# Substitutions in a nanobody against a DUF2533 family protein

A glutamate in the middle of an acidic stretch of helix was the most distinctive residue of this site, ringed by serines from the starting nanobody. It belongs to the target, a DUF2533 family protein from Bacillaceae, and the binder was a nanobody (VHH) of 124 residues. All structures and outcomes here were computed, with each effect judged by how a predicted interface scored, and none was confirmed by experiment.

Target sequence: MSVHQAISGQIEKRLLKEKEFLALDLRREEAIEETLTQAKKDPGEISVQRINQITKEMNQIAAQYRFPQRKNVTKEMIQSYINRKS

Starting nanobody: QVQLVESGGGLVQAGGSLTLSCVASGRALRLYAMGWFRQAPGKEREFVAAISTSGRSTNYADSVKGRFTISRDDAKNTVYLQMNSLKPEETAVYYCAANTFSPYATDSSQYDYWGQGTQVTVSS

Predicted structure:
């Protein structure tokens, strides 16, 4: 395997991991939207666990490939958002 | 480190339109959620619009819904704010910002990187 071929393989792996990271980010977006919808129906039953499980997976990839870390979503952030819309 | 530079501000008559641009350097915009804020003289900086990393989700302040459109072109490393039917009260410095949270981040403290701003003046 040439040095050129080894470098090309590393670039391809990074590009695949970026796609994986962005696919997880879309799932995280969907989880946030679902959480917002449910919180409007039942403000006393806000859970951010699904969102933050995806955040954790994303941050494992980000640490390996130096992508930007995602911040955890808190119940307070969800409540604050739905209160502004109400 | 990502650096953000806004452009496209200027003077426009009420009812007119303007497109703001925000160009990033240092890192690829495709990895960030992006937002626009504005600050009028003597007022606090306020949220205008945000777009998710994927471009699929957008969030707008109620005052601009239906008139403003945020968009992104990751190939050009640029975020846009199309502003239609402008009102005099929308005179402000407009700031581009990046965050790693979501397009539902409406507080300025949730944004990590900021541009220096571009002035928009809407005359009667």

Numbering is sequential along each chain, without an antibody numbering scheme. The target's central glutamate, E29, and its neighbours D25, E30 and E33 faced CDR2. CDR1 lay against the target's E18, F21 and the loop around P68, while CDR3 stretched from that loop to the target's L36, M77 and Y81. Each candidate was made from the best design so far and compared with it.

## L31F

L31, in the binder's CDR1, rested against the target's E18, F21 and P68, and its backbone hydrogen-bonded to R70. With phenylalanine here, the candidate was more likely to bind, by the model, and became the best design so far. F31 kept those contacts and also reached the target's L22 and F67. The broad ring probably filled this largely nonpolar patch between helix and loop more completely.

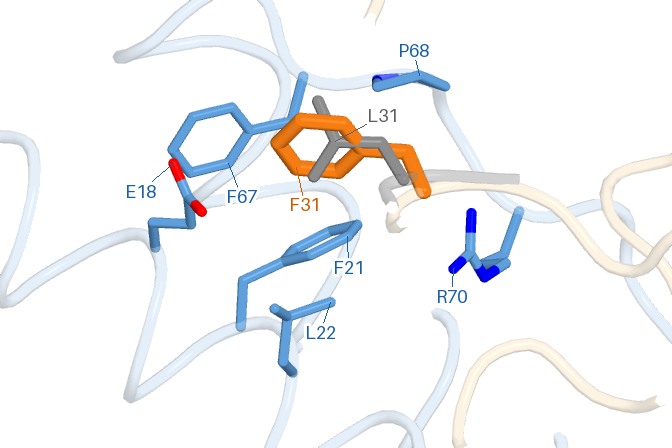
L31F beside the target's E18, F21, L22, F67, P68 and R70, with the old side chain in gray, the new one in orange and target residues in blue. These views use one predicted model apiece and draw its polar contacts as dashes; the text goes by what most predictions agree on, which may be fewer bonds.

## F101I and Q110E

In CDR3, F101 lay against the target's V73 and M77, with a backbone hydrogen bond to R28, while Q110 only grazed K71. The double substitution was superior by the score, and both changes were carried forward. I101 kept the R28 bond and M77 contact but leaned on K71 instead of V73. E110 hydrogen-bonded to the target's Y81, and the binder's T100 regained a backbone bond to K71. Either substitution could have supplied the gain.

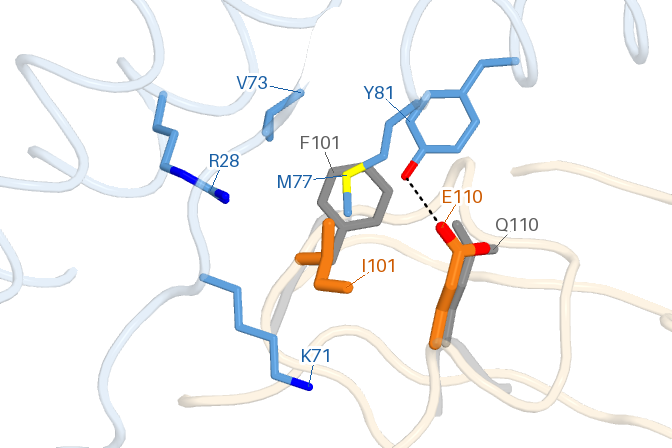
F101I and Q110E with the target's R28, K71, V73, M77 and Y81.

## S57T

S57, in CDR2, was hydrogen-bonded to the target's E33. Threonine left the score essentially level, so serine stayed. T57 bonded to both E29 and E33, but the binder's S54 lost its backbone bond to E29. Keeping the hydroxyl apparently allowed one polar contact to be traded for another.

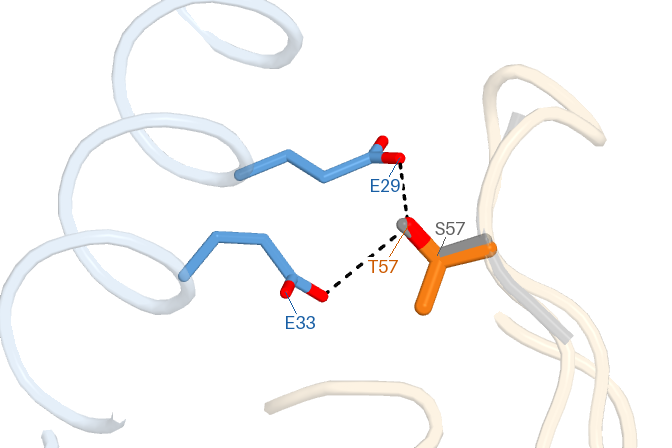
S57T next to the target's E29 and E33.

## F31G

The ring of the binder's F31 sat among the target's E18, F21, F67 and P68. Replacing it with glycine made the candidate far less likely to bind, by the model, and F31 was retained. Only the backbone bond to R70 survived at this position, and the binder's R27 and S52 no longer nestled against P68 and E29, respectively. The emptied patch and a more flexible CDR1 were plausible causes.

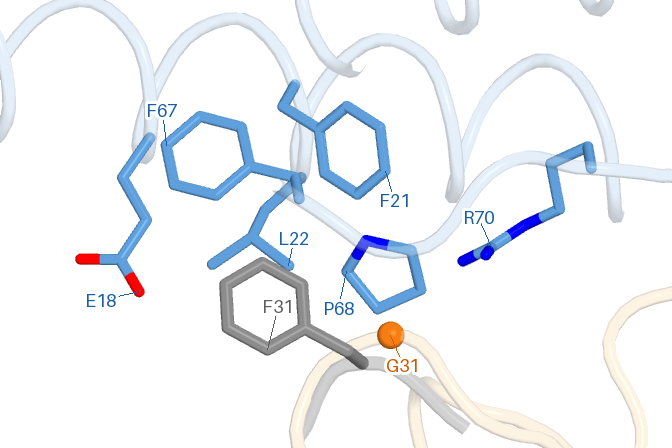
F31G at the target patch of E18, F21, L22, F67, P68 and R70.

## F31L and S57T

This candidate restored leucine in place of the ring that covered the target's E18, F21, F67 and P68, and put threonine in place of the serine bonded to E33. It was inferior by the score and was set aside. L31 reached only F21 and P68 with its side chain, while T57 again bonded to E29 and E33. Since S57T alone had been neutral, the smaller leucine was the likelier cause.

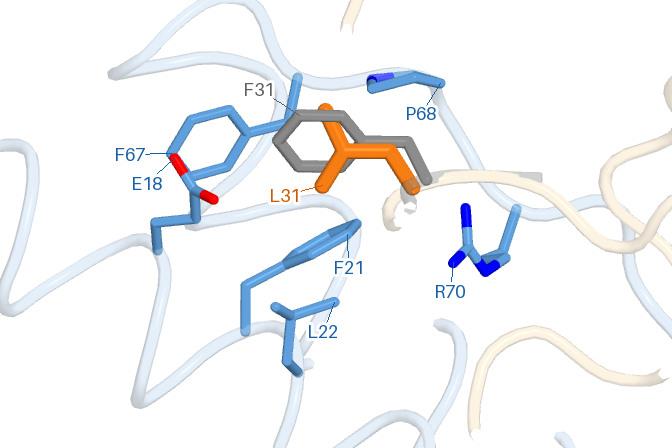
F31L with the target's E18, F21, L22, F67, P68 and R70.

## S52I

S52, in CDR2, sat against the target's E29 and hydrogen-bonded to it. By the model, the isoleucine candidate was much less likely to bind, and it was dropped. I52 still touched E29 but had no hydroxyl to offer, and the bonds from the binder's S57 to E33 and E110 to Y81 also disappeared. A bulky hydrocarbon probably suited the carboxylate poorly and disturbed the surrounding polar network.

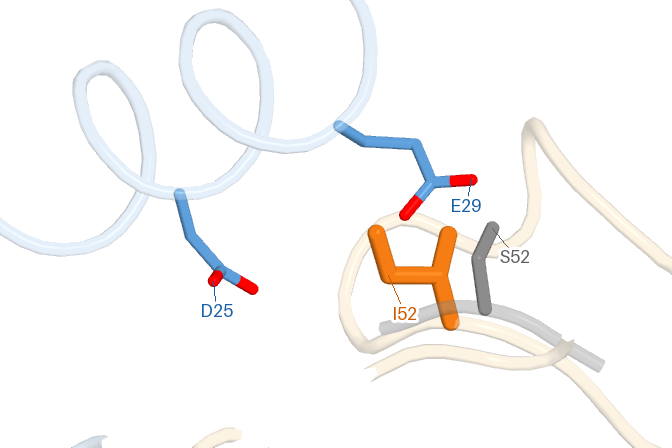
S52I near the target's D25 and E29.

## F31I

Isoleucine was next to replace the binder's F31, the residue lying across the target's E18, F21, F67 and P68. The result was far inferior by the score and was not kept. I31 held the backbone bond to R70, but its side chain met only P68. Hydrophobicity alone was evidently insufficient: a side chain that branches close to the backbone seemed unable to span the patch.

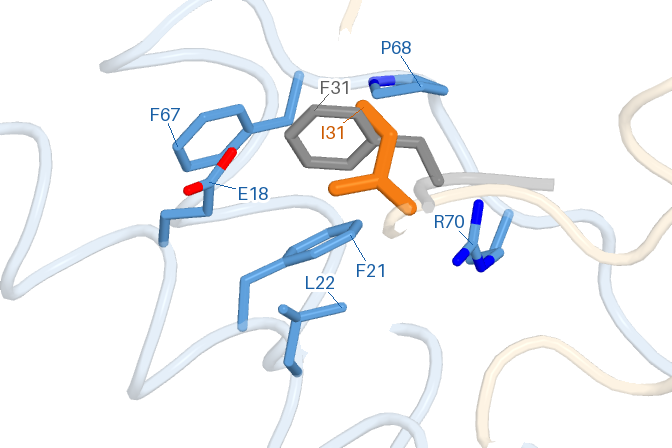
F31I among the target's E18, F21, L22, F67, P68 and R70.

## S102Y

S102, in CDR3, made only glancing contact with the target's I32 and Y81. Tyrosine gave a candidate that the model rated less likely to bind, so serine remained. Y102 pressed against E29 and I32, while the binder's S52 and Y104 lost their packing on those same residues, and T100 lost its backbone bond to K71. The ring appeared to gain its contacts by displacing its neighbours.

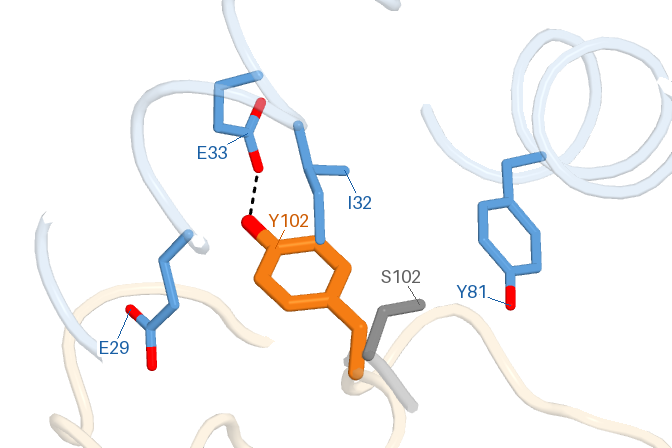
S102Y with the target's E29, I32, E33 and Y81.

## F31V and A105R

Valine replaced the binder's F31, which covered the target's E18, F21, F67 and P68, and arginine replaced A105, a CDR3 residue that just brushed Y81. Together they were much inferior by the score, and neither was adopted. V31's side chain touched only F21 and P68, R105 merely skimmed M77 and Y81, and the binder's E110 lost its bond to Y81. Losing the ring fitted the earlier pattern, although arginine may also have contributed.

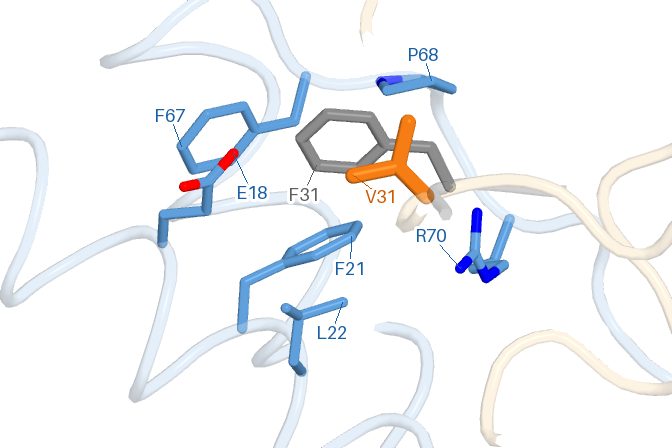
F31V facing the target's E18, F21, L22, F67, P68 and R70.

## T53E

T53, in CDR2, donated a hydrogen bond to the target's D25. With glutamate, the candidate was about as likely to bind, by the model, and threonine was left in place. E53 formed a salt bridge with the target's R70 but brought its negative charge close to D25 and E29, so attraction and repulsion may have cancelled. The binder's E110 also lost its bond to Y81.

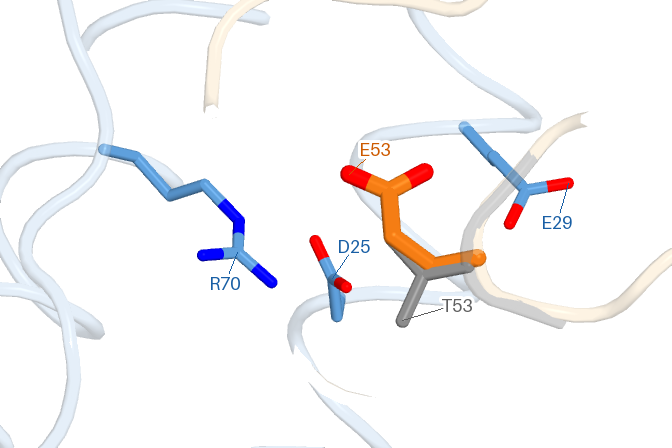
T53E with the target's D25, E29 and R70.

## F31I and S54A

Isoleucine again replaced the binder's F31 at the patch around the target's F21 and P68, now alongside alanine in place of CDR2's S54, which bonded to E29 through both side chain and backbone. The model made this pair far less likely to bind, and it was discarded. I31's side chain again met only P68, and A54 had no lasting target contact. F31I alone had already caused a large drop, leaving the cost of S54A unresolved.

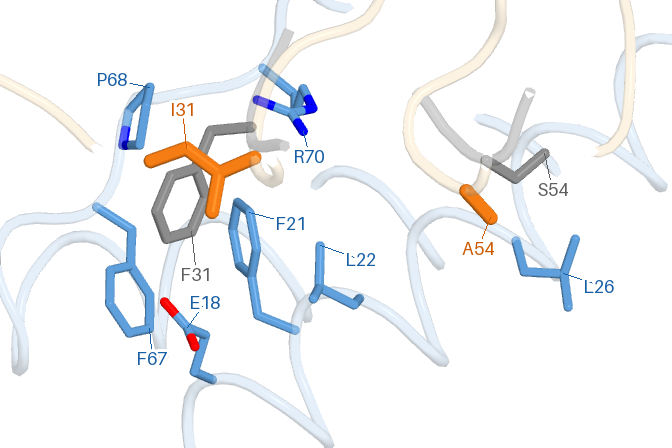
F31I and S54A with the target's E18, F21, L22, L26, F67, P68 and R70.

## Y32L

Y32, in CDR1, leaned on the target's P68. Leucine was neither superior nor inferior by the score, and the best design so far kept its tyrosine. L32 also rested on P68, suggesting that this contact did not require a ring. The binder's R27 lost its hold on R66 and P68, while T100 gained contact with Q69.

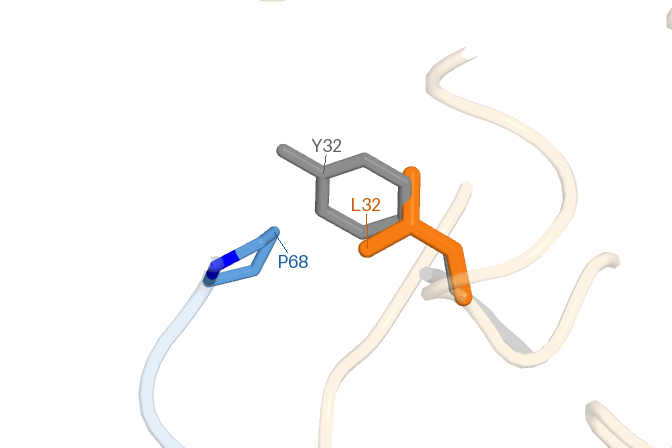
Y32L against the target's P68.

## P103A and Y104H

In CDR3, P103 had no persistent target contact, whereas Y104 lay against the target's I32, E33, L36, Y81 and K85 and hydrogen-bonded to E33. This candidate was more likely to bind, by the model, and took over as the best design so far. A103 stayed clear of the target, and H104 kept the E33 bond and the packing on E33, L36 and Y81. The reduced contacts did not explain the gain. Removing proline may have relaxed the loop, but neither change was tested alone.

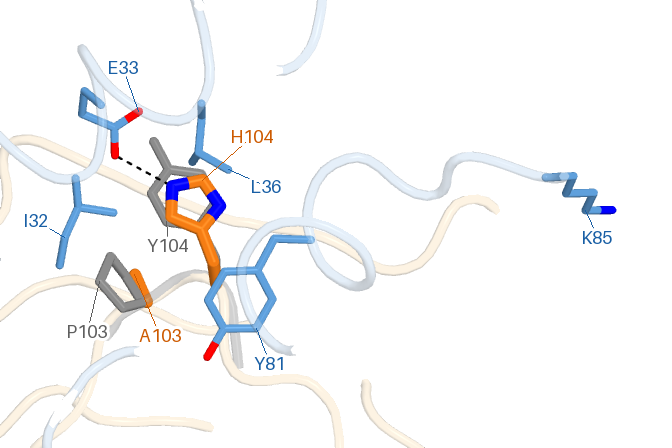
P103A and Y104H with the target's I32, E33, L36, Y81 and K85.

## S52K and H104F

Lysine replaced the binder's S52, a hydrogen-bond partner of the target's E29, and phenylalanine replaced H104, which bonded to E33 and touched L36 and Y81. The combination proved inferior by the score and went no further. K52 formed salt bridges with E29 and E33, and F104 traded the E33 bond for wider nonpolar contact, including I32, V73, M77 and I78. Meanwhile, the binder's S54 lost its backbone bond to E29, and CDR1 lost contact with L22. The long lysine may have crowded CDR2, though the two effects could not be separated.

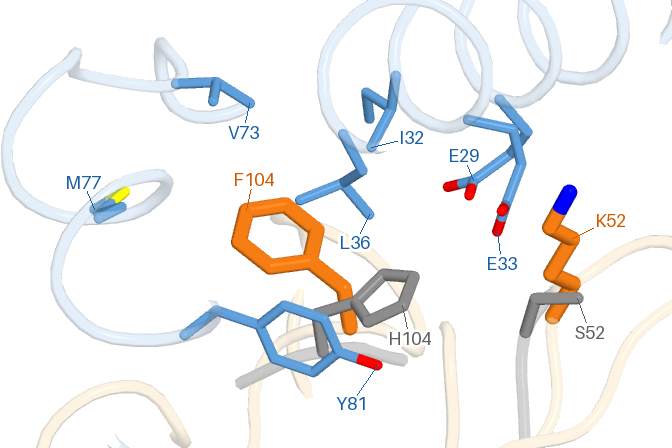
S52K and H104F with the target's E29, I32, E33, L36, V73, M77 and Y81.

## F31D

Aspartate took the place of the binder's F31, which in this design touched the target's E18, F21, L22, F67 and P68. By the score, the candidate was inferior, and phenylalanine stayed. D31 retained only the P68 contact and the backbone bond to R70. Like the other replacements, it probably left too much of the patch uncovered. The contacts did not show why this drop was milder than those with glycine or isoleucine.

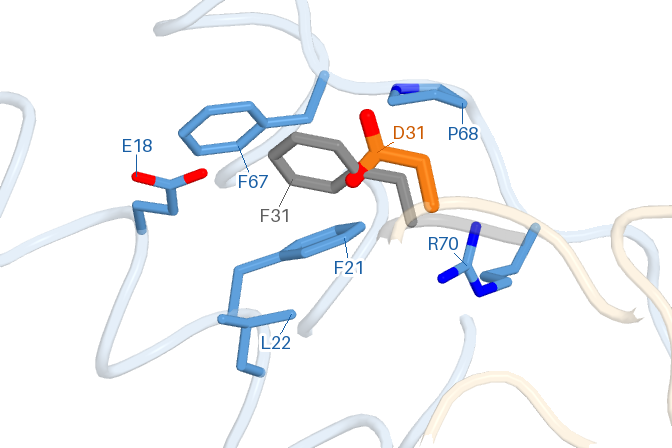
F31D with the target's E18, F21, L22, F67, P68 and R70.

## A105K

The binder's A105 had only a faint contact with the target's Y81. Lysine made the design far less likely to bind, by the model, and was rejected. K105 scarcely reached M77, and the binder's E110 lost its bond to Y81. That bond had also vanished with the neutral T53E, so the contacts accounted poorly for so large a drop. A long, positive side chain may have unsettled CDR3, which would also fit the candidate carrying A105R.

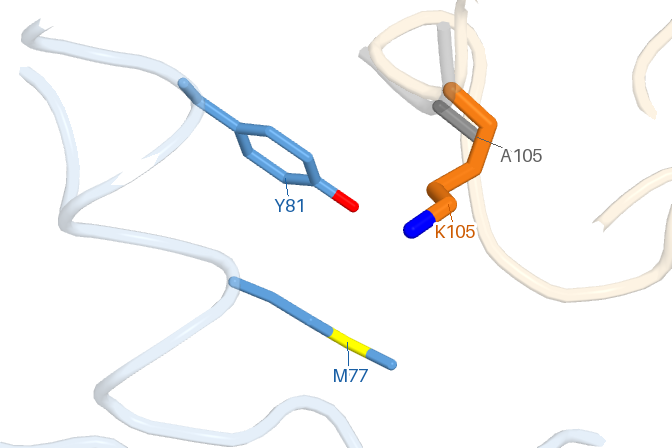
A105K near the target's M77 and Y81.

## I101V and H104L

In CDR3, I101 touched the target's K71 and M77 and bonded to R28 through its backbone, while H104 bonded to E33 and lay against L36 and Y81. Valine and leucine together left the score practically unchanged and were not carried forward. V101 preserved the isoleucine's contacts. L104 gave up E33 but sat against I32, L36, M77 and Y81, so nonpolar contact may have compensated for the hydrogen bond.

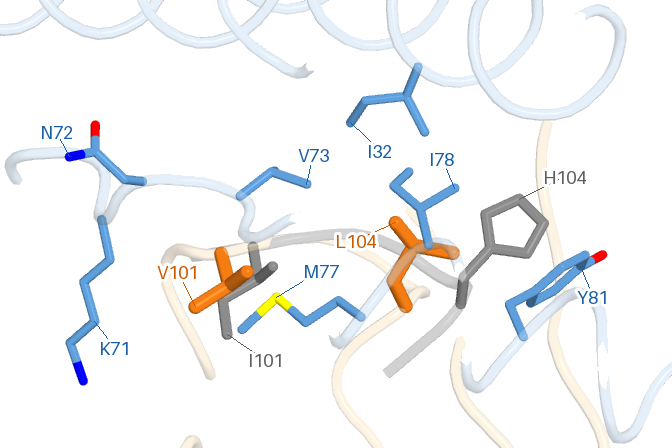
I101V and H104L with the target's I32, K71, N72, V73, M77, I78 and Y81.

## The final design and what the target wants

The best design overall carried L31F, F101I, P103A, Y104H and Q110E. By the model, it was far more likely to bind than the starting nanobody, and its interface was predicted with confidence.

Final nanobody: QVQLVESGGGLVQAGGSLTLSCVASGRALRFYAMGWFRQAPGKEREFVAAISTSGRSTNYADSVKGRFTISRDDAKNTVYLQMNSLKPEETAVYYCAANTISAHATDSSEYDYWGQGTQVTVSS

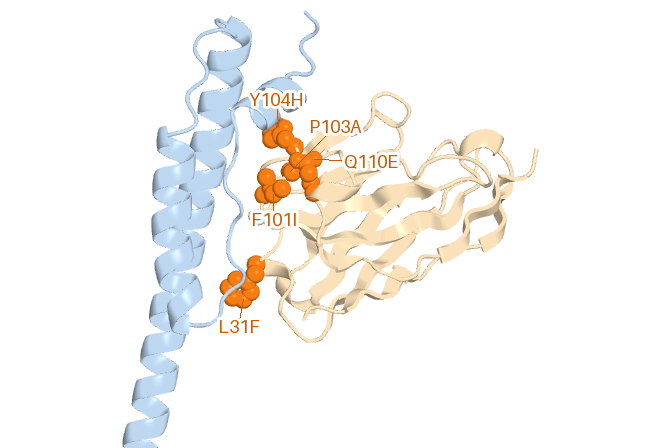
The final complex, with the target in pale blue, the binder in pale orange and side chains that differ from the start as orange spheres.

Most clearly, the predictions favor phenylalanine at binder position 31, covering the target's E18, F21, L22, F67 and P68. Every candidate with a smaller residue there was inferior by the score. Neighbouring position 32 accepted either tyrosine or leucine against P68.

Along the target's acidic helix, they favor small hydroxyl-bearing residues in CDR2, especially S52 against E29. Position 57 tolerated serine or threonine, and glutamate at 53 brought no net benefit. Salt bridges from the binder's R30, R56 and D112 to the target's E18, E30 and K71 were present in both the starting and final models, but their worth was not tested.

In CDR3, they favor a compact aliphatic residue at 101 against M77, and histidine or leucine at 104 against L36 and Y81, together with A103 and E110. All of these were assessed in pairs, so their individual contributions remain uncertain.

The predictions argue against giving up the ring at 31, adding bulk at 52 or 102, and placing a long, positive side chain at 105. Even where the binder hardly touched the target, they favor keeping the small S102 and A105.